Mutating a nanobody against a death-on-curing family toxin

The target is a death-on-curing family toxin from a type II toxin-antitoxin system of Companilactobacillus, and the binder is a 122-residue nanobody.

Target sequence: MTKNIKYLSAKEIAIINLGIVGDRHRIKFPNKLEIVETIPKSDFFGKEMYDTIAKKAGILFIKLINLHCFDDGNKRTALISLDMFLDRNGFIINLSESELAEFAIRIAKTDERNLSYDEIYRYIEKNIIYKTFS

Starting nanobody: QVQLVESGGGLVQAGGSLRLSCAASGSISNLIIMGWYRQAPGKQRELVAVIIYRIVKSYADSVEGRSTISSDNAKNTVYLQLSSLKPEDTAVYYCNAYIPSEEDPSDVDEYWGQGTQVTVSS

Numbering runs sequentially along each chain, without an antibody scheme. Residues belong to the binder unless identified as the target's.

The starting design sits on a mostly helical surface. In CDR1, Ile32 rests against target Glu12 and Met84, and Ile33 against target Ile15. In CDR2, Val50, Ile52 and Val56 together cover target Gly19 and Ile80, Tyr53 reaches target Met84 and Asp87, and Ser58 hydrogen-bonds to the backbone of target Gly19 and Ile20. In CDR3, Tyr98 and Val108 meet target Ile15, while Asp107 forms a salt bridge with target Lys11.

All structures and changes in binding here are computed predictions, not measurements.

1. Problem: Does predicted binding survive Tyr53His intact? Solution: Yes, and it improves. Tyrosine hydrogen-bonds to target Asp87. Histidine stays against target Met84 and Asp87 but bonds to target Asp83, and Pro100 gains contact with target Glu12. A smaller polar ring may suit this acidic patch. The variant becomes the parent sequence, on which the next round builds.

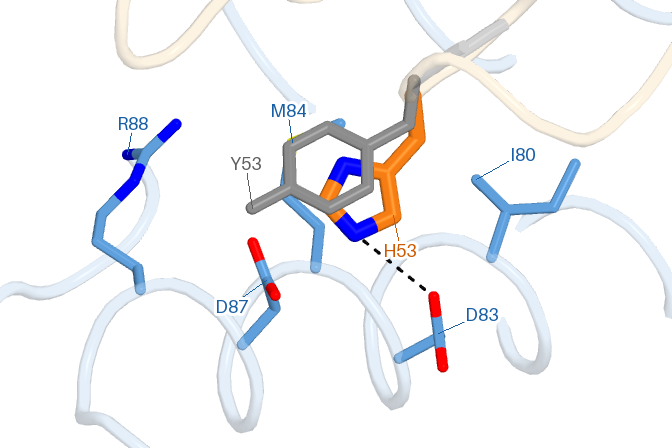
Tyr53His, with the old side chain gray, the new one orange, and target residues including Asp83, Met84 and Asp87 blue. These views use one predicted model apiece and draw its polar contacts as dashes; the text counts only contacts that most of the models share.

2. Problem: Does Ile32His/Ser106Thr help or hurt predicted binding? Solution: It hurts badly. In the parent sequence, Ile32 lies against target Glu12 and Ile15, while Ser106 only grazes target Ser9 and Lys11. The variant cannot be placed reliably, so lost hydrophobic contact at position 32 is only a possible cause. The parent sequence stays.

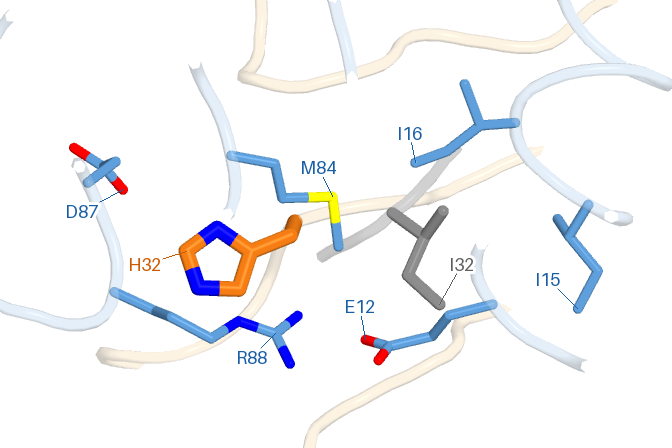
Ile32His near target Glu12, Ile15 and Met84.

3. Problem: Predict the direction in which Ile33Glu/Pro100Thr shifts affinity. Solution: Neither direction; affinity is expected to stay about level. Glu33 still meets target Ile15, and Thr100 adds a hydrogen bond to target Glu12. New contacts form with target Ser9, Lys11 and Arg88, but Asp107 loses its salt bridge and Val108 leaves target Glu12. Gains and losses may cancel. Neither mutation is kept.

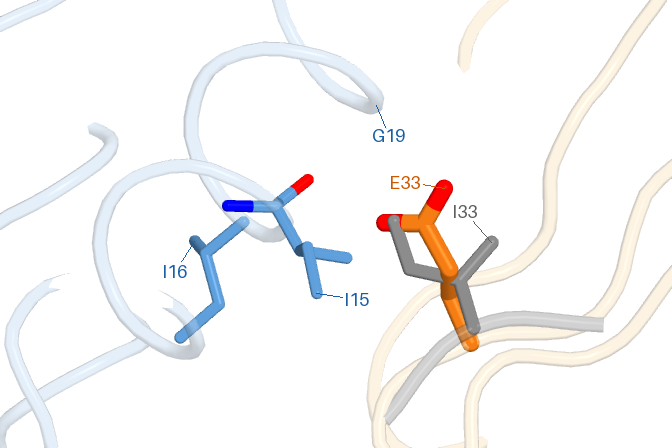
Ile33Glu near target Ile15, Ile16 and Gly19.

4. Problem: Does Ile33Thr/Ile52Phe make this a better binder? Solution: Yes, it is predicted to. Phe52 keeps isoleucine's contacts with target Gly19, Ile20 and Ile80 and adds target Ile16, while Thr33 largely withdraws from target Ile15. The ring may fill this hydrophobic patch better, though neither mutation is tested alone. Both enter the parent sequence.

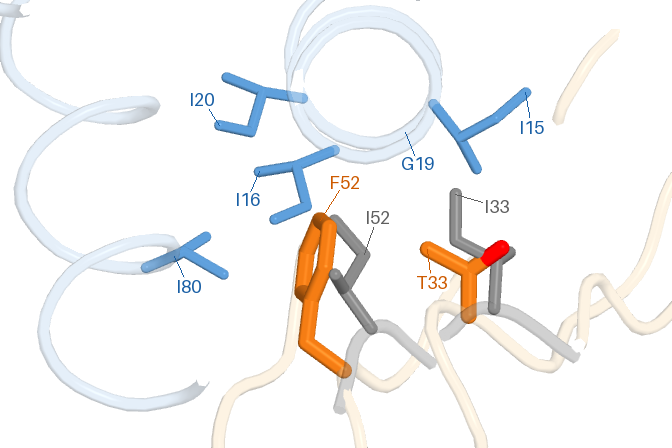
Ile33Thr/Ile52Phe with target Ile15, Ile16, Gly19, Ile20 and Ile80.

5. Problem: Does modelled binding survive Ser106Glu intact? Solution: Yes, essentially unchanged. Serine skims target Ser9 and Lys11, whereas glutamate lies near the similarly charged target Glu37. Water may screen the repulsion at this edge of the interface. The mutation is not kept in this round.

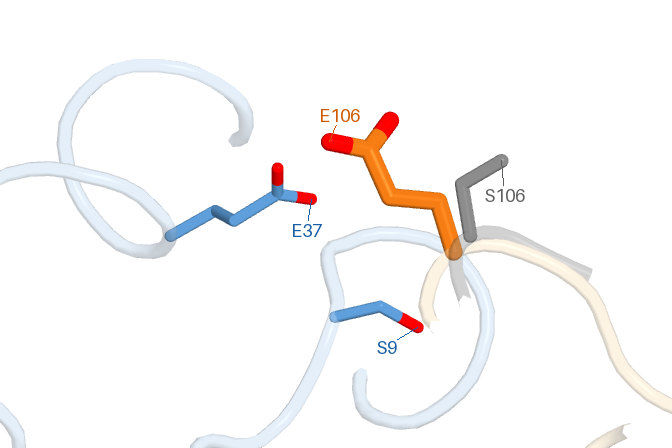
Ser106Glu with target Ser9 and Glu37.

6. Problem: Does Ser106Asp/Asp107Trp help or hurt? Solution: It hurts predicted binding. Trp107 replaces the salt bridge to target Lys11 with a glancing contact, and Asp106 sits near the acidic target Glu37. Pro100 and Val108 also lose target Glu12. Poorer charge pairing is a plausible cause, and the pair is dropped.

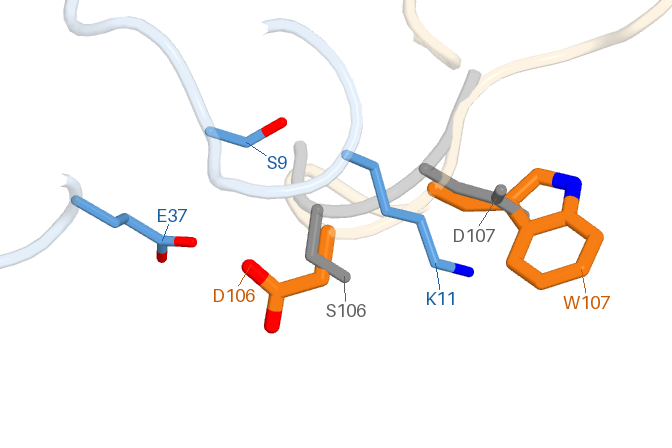
Ser106Asp/Asp107Trp with target Ser9, Lys11 and Glu37.

7. Problem: Which way does Ser58Phe/Pro100Gly shift affinity? Solution: Steeply downward, by prediction. Beforehand, Ser58 lightly touches target Gly19 and Ile20, and Pro100 leans on target Glu12. No dependable arrangement emerges afterward. Phenylalanine could crowd the target, or glycine could loosen CDR3. The parent sequence stands.

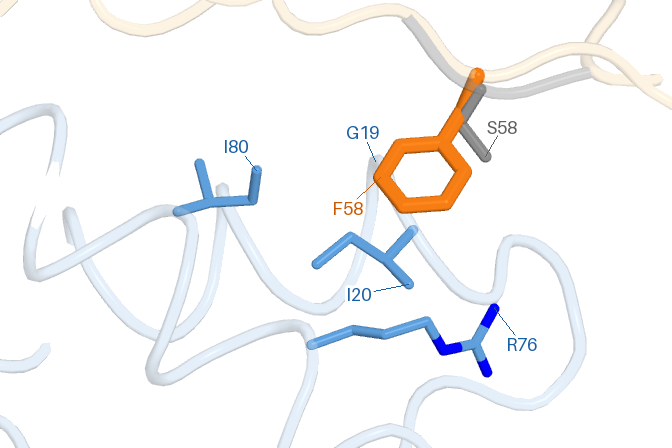
Ser58Phe near target Gly19, Ile20, Arg76 and Ile80.

8. Problem: Does Val56Ala/Asp109Glu make this a better binder? Solution: Yes, a much better one in the prediction. Ala56 gives up most of valine's contact with target Ile80, and position 109 has no lasting contact before or after. These contacts do not explain the gain. Both mutations are carried forward.

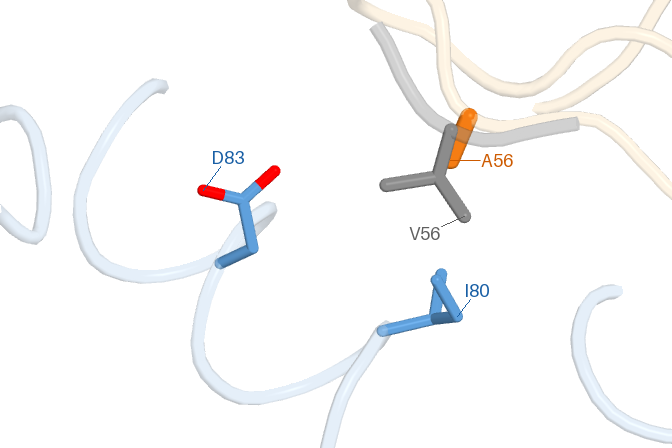
Val56Ala near target Ile80 and Asp83.

9. Problem: Does predicted binding survive Asp107Trp/Val108Thr intact? Solution: No, it weakens greatly. The salt bridge to target Lys11 disappears. Thr108 retains target Lys11 and Ile15 but loses target Glu12, as does Pro100. Thr33 moves against target Ile15, while Ser58 loses its bond to target Ile20. Removing a charge pair and making its neighbor polar may unsettle CDR3. Neither mutation is kept.

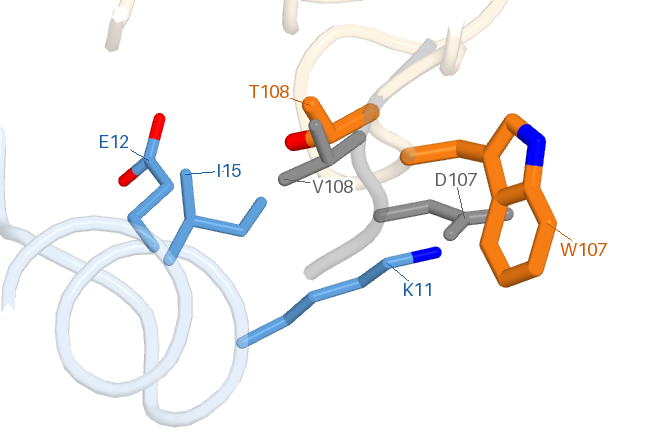
Asp107Trp/Val108Thr with target Lys11, Glu12 and Ile15.

10. Problem: Does Ile32Gln/Ser106Asp help or hurt? Solution: It hurts computed binding severely. Ile32 spans target Glu12, Ile15 and Met84, but glutamine keeps only the methionine. Asp106 approaches target Glu37, His53 slips from target Asp83, and Tyr98 leaves target Leu18, although Phe52 gains target Met84. As in round 2, a polar residue at 32 is suspect but not isolated. The pair is discarded.

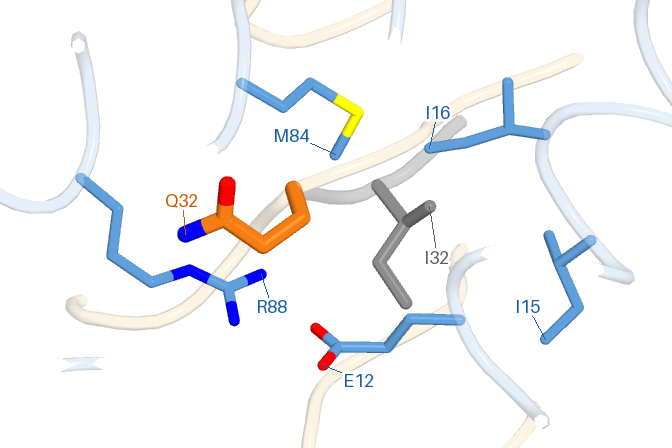
Ile32Gln near target Glu12, Ile15 and Met84.

11. Problem: Predict how Ser58Asp/Tyr98Gly shifts affinity. Solution: Downward; a large drop is expected. Ser58 bonds to the backbone of target Gly19 and Ile20, and Tyr98 covers target Ile15 and Leu18. The variant's placement is uncertain, but glycine removes the ring, and aspartate may suit that backbone poorly. The parent sequence remains.

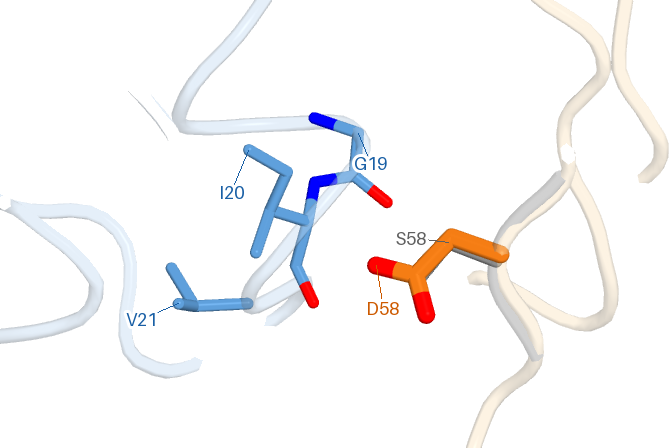
Ser58Asp, overlaid on the earlier design's pose, with target Gly19, Ile20 and Val21.

12. Problem: Does Pro100Leu/Val108Leu make this a better binder? Solution: No, it is predicted to be far worse. Both original residues touch target Glu12, and Val108 also meets target Lys11 and Ile15. The variant yields no trustworthy complex. Leucine may be too bulky at either site, or the loop may need proline's rigidity. Neither mutation is retained.

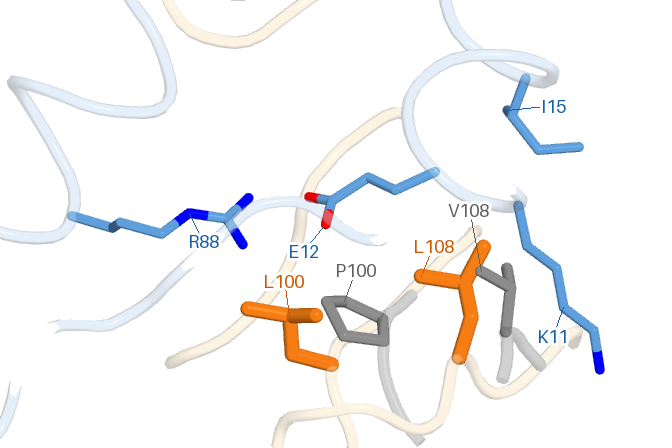
Pro100Leu/Val108Leu with target Lys11, Glu12, Ile15 and Arg88.

13. Problem: Does modelled binding survive His53Met/Ser58His intact? Solution: No, it weakens sharply. Met53 keeps target Met84 but loses histidine's hydrogen bond to target Asp83 and contact with target Asp87. His58 bonds to the backbone of target Ile20 but no longer to target Gly19. Both polar losses may contribute, and the pair is dropped.

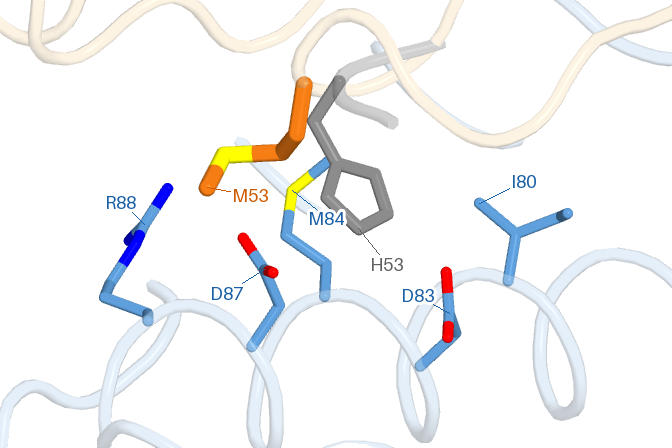
His53Met near target Asp83, Met84 and Asp87.

14. Problem: Does Phe52Tyr help or hurt? Solution: It hurts predicted binding greatly. Tyrosine adds hydrogen bonds to the backbone of target Ile16, Gly19 and Ile20, and trades packing against target Ile20 for target Met84. Meanwhile, Ser58 loses its bond to target Ile20, and His53 its close fit against target Asp83. Burying a hydroxyl here may cost more than the new bonds repay. Phe52 stays.

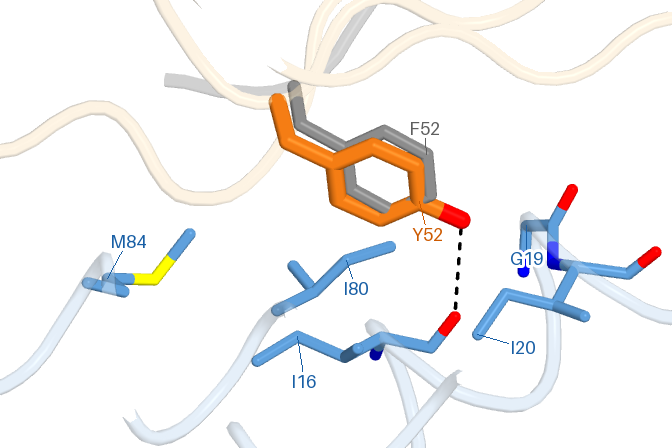
Phe52Tyr with target Ile16, Gly19, Ile20, Ile80 and Met84.

15. Problem: In which direction does Val50Asn shift affinity? Solution: Downward; affinity is expected to drop. Asparagine keeps valine's contact with target Gly19 and bonds to its backbone, but Ser58 loses its own bond there. His53 and Pro100 lose packing against target Asp83 and Glu12, respectively. The amide may simply compete with serine. Val50 stays.

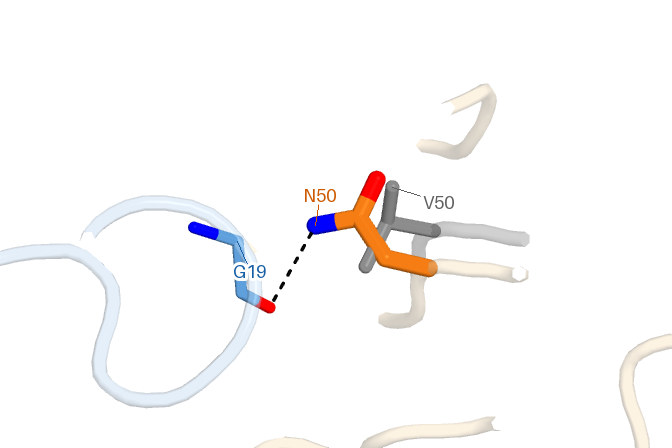
Val50Asn beside target Gly19.

16. Problem: Does Ile55Thr/Ser106Glu make this a better binder? Solution: Yes, according to the prediction. Neither residue at 55 makes persistent target contact, and Glu106 exchanges faint contact with target Ser9 and Lys11 for a place near target Glu37. The contacts leave the gain unexplained. Ser106Glu alone is neutral in round 5, which hints at Thr55, though the parent sequence differs. Both mutations are adopted.

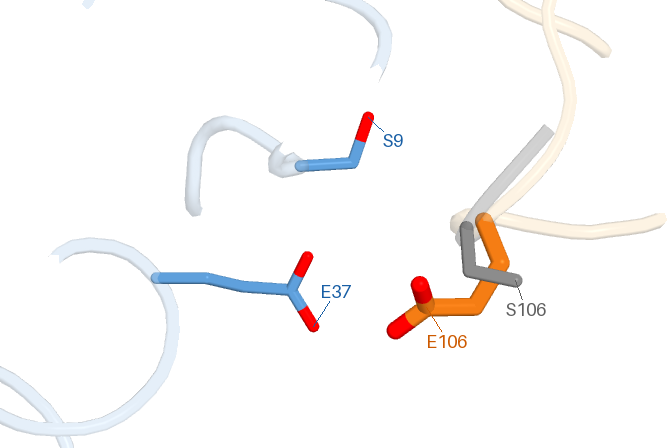
Ser106Glu near target Ser9 and Glu37.

17. Problem: Does predicted binding survive Phe52Ala/Val108Ile intact? Solution: No, it weakens drastically. Alanine removes the ring that covers target Ile16, Gly19, Ile20 and Ile80, while isoleucine adds bulk where valine meets target Lys11, Glu12 and Ile15. With no reliable structure for the variant, either could be responsible. The parent sequence holds.

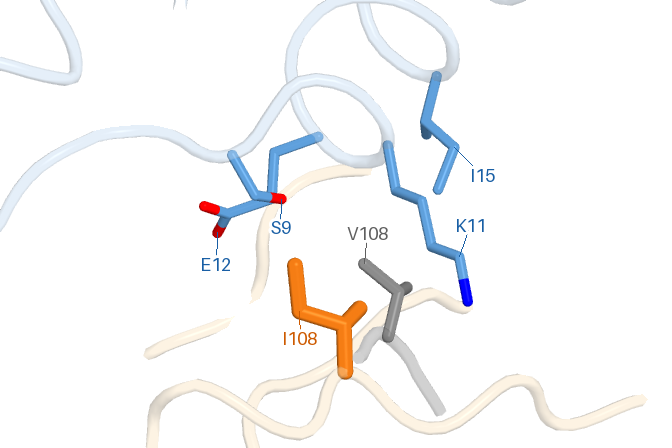
Val108Ile, overlaid on the earlier design's pose, with target Ser9, Lys11, Glu12 and Ile15.

18. Problem: Does Asp107Glu help or hurt? Solution: Neither; predicted binding is about the same. Both acids form a salt bridge with target Lys11, whose flexible side chain probably accommodates the extra length. Asp107 is retained.

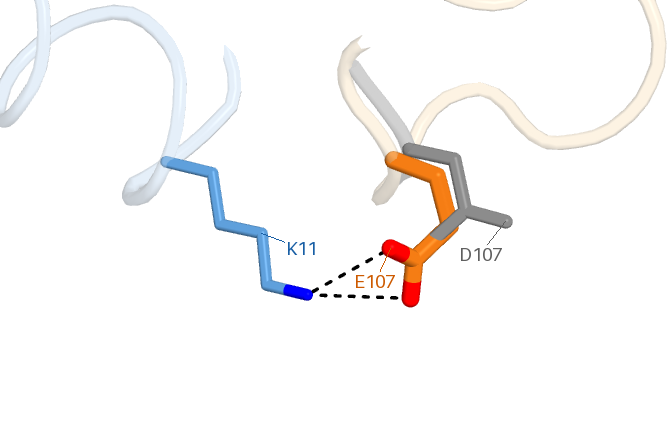
Asp107Glu beside target Lys11.

The best design comes from round 16 and carries Ile33Thr/Ile52Phe/Tyr53His/Ile55Thr/Val56Ala/Ser106Glu/Asp109Glu. It is predicted to bind far better than the starting nanobody, with a confidently modelled interface.

Final nanobody: QVQLVESGGGLVQAGGSLRLSCAASGSISNLITMGWYRQAPGKQRELVAVIFHRTAKSYADSVEGRSTISSDNAKNTVYLQLSSLKPEDTAVYYCNAYIPSEEDPEDVEEYWGQGTQVTVSS

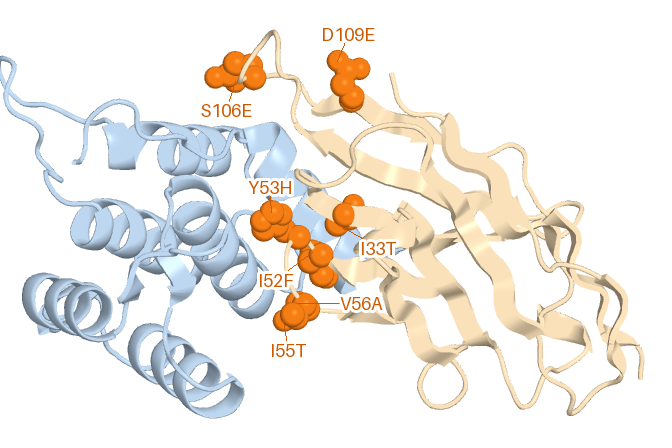
The final complex, with the target pale blue, the binder pale orange, and side chains that differ from the start as orange spheres.

Against this target, the predictions favor nonpolar coverage of the helical surface. Phe52 lies over target Ile16, Gly19, Ile20 and Ile80, with Val50 and framework Leu47 also meeting target Gly19. Ile32, Tyr98 and Val108 surround target Ile15, and Pro100 rests on target Glu12.

Around that core, they favor specific polar partners: a small hydroxyl at 58 for the backbone of target Gly19 and Ile20, either acid at 107 for target Lys11, and histidine at 53 for the acidic patch. In the final model, His53 hydrogen-bonds to target Asp87 while Arg54 forms a salt bridge with target Asp83. Thr55, Ala56 and Glu109 accompany gains that direct contacts do not explain.

The predictions disfavor tyrosine at 52 and asparagine at 50, even though both make new hydrogen bonds. Less certainly, because the mutations come in pairs, they also disfavor polar residues at 32, methionine at 53, tryptophan at 107, loss of the ring at 52 or 98, glycine or leucine at 100, and every tested replacement of Ser58 or Val108.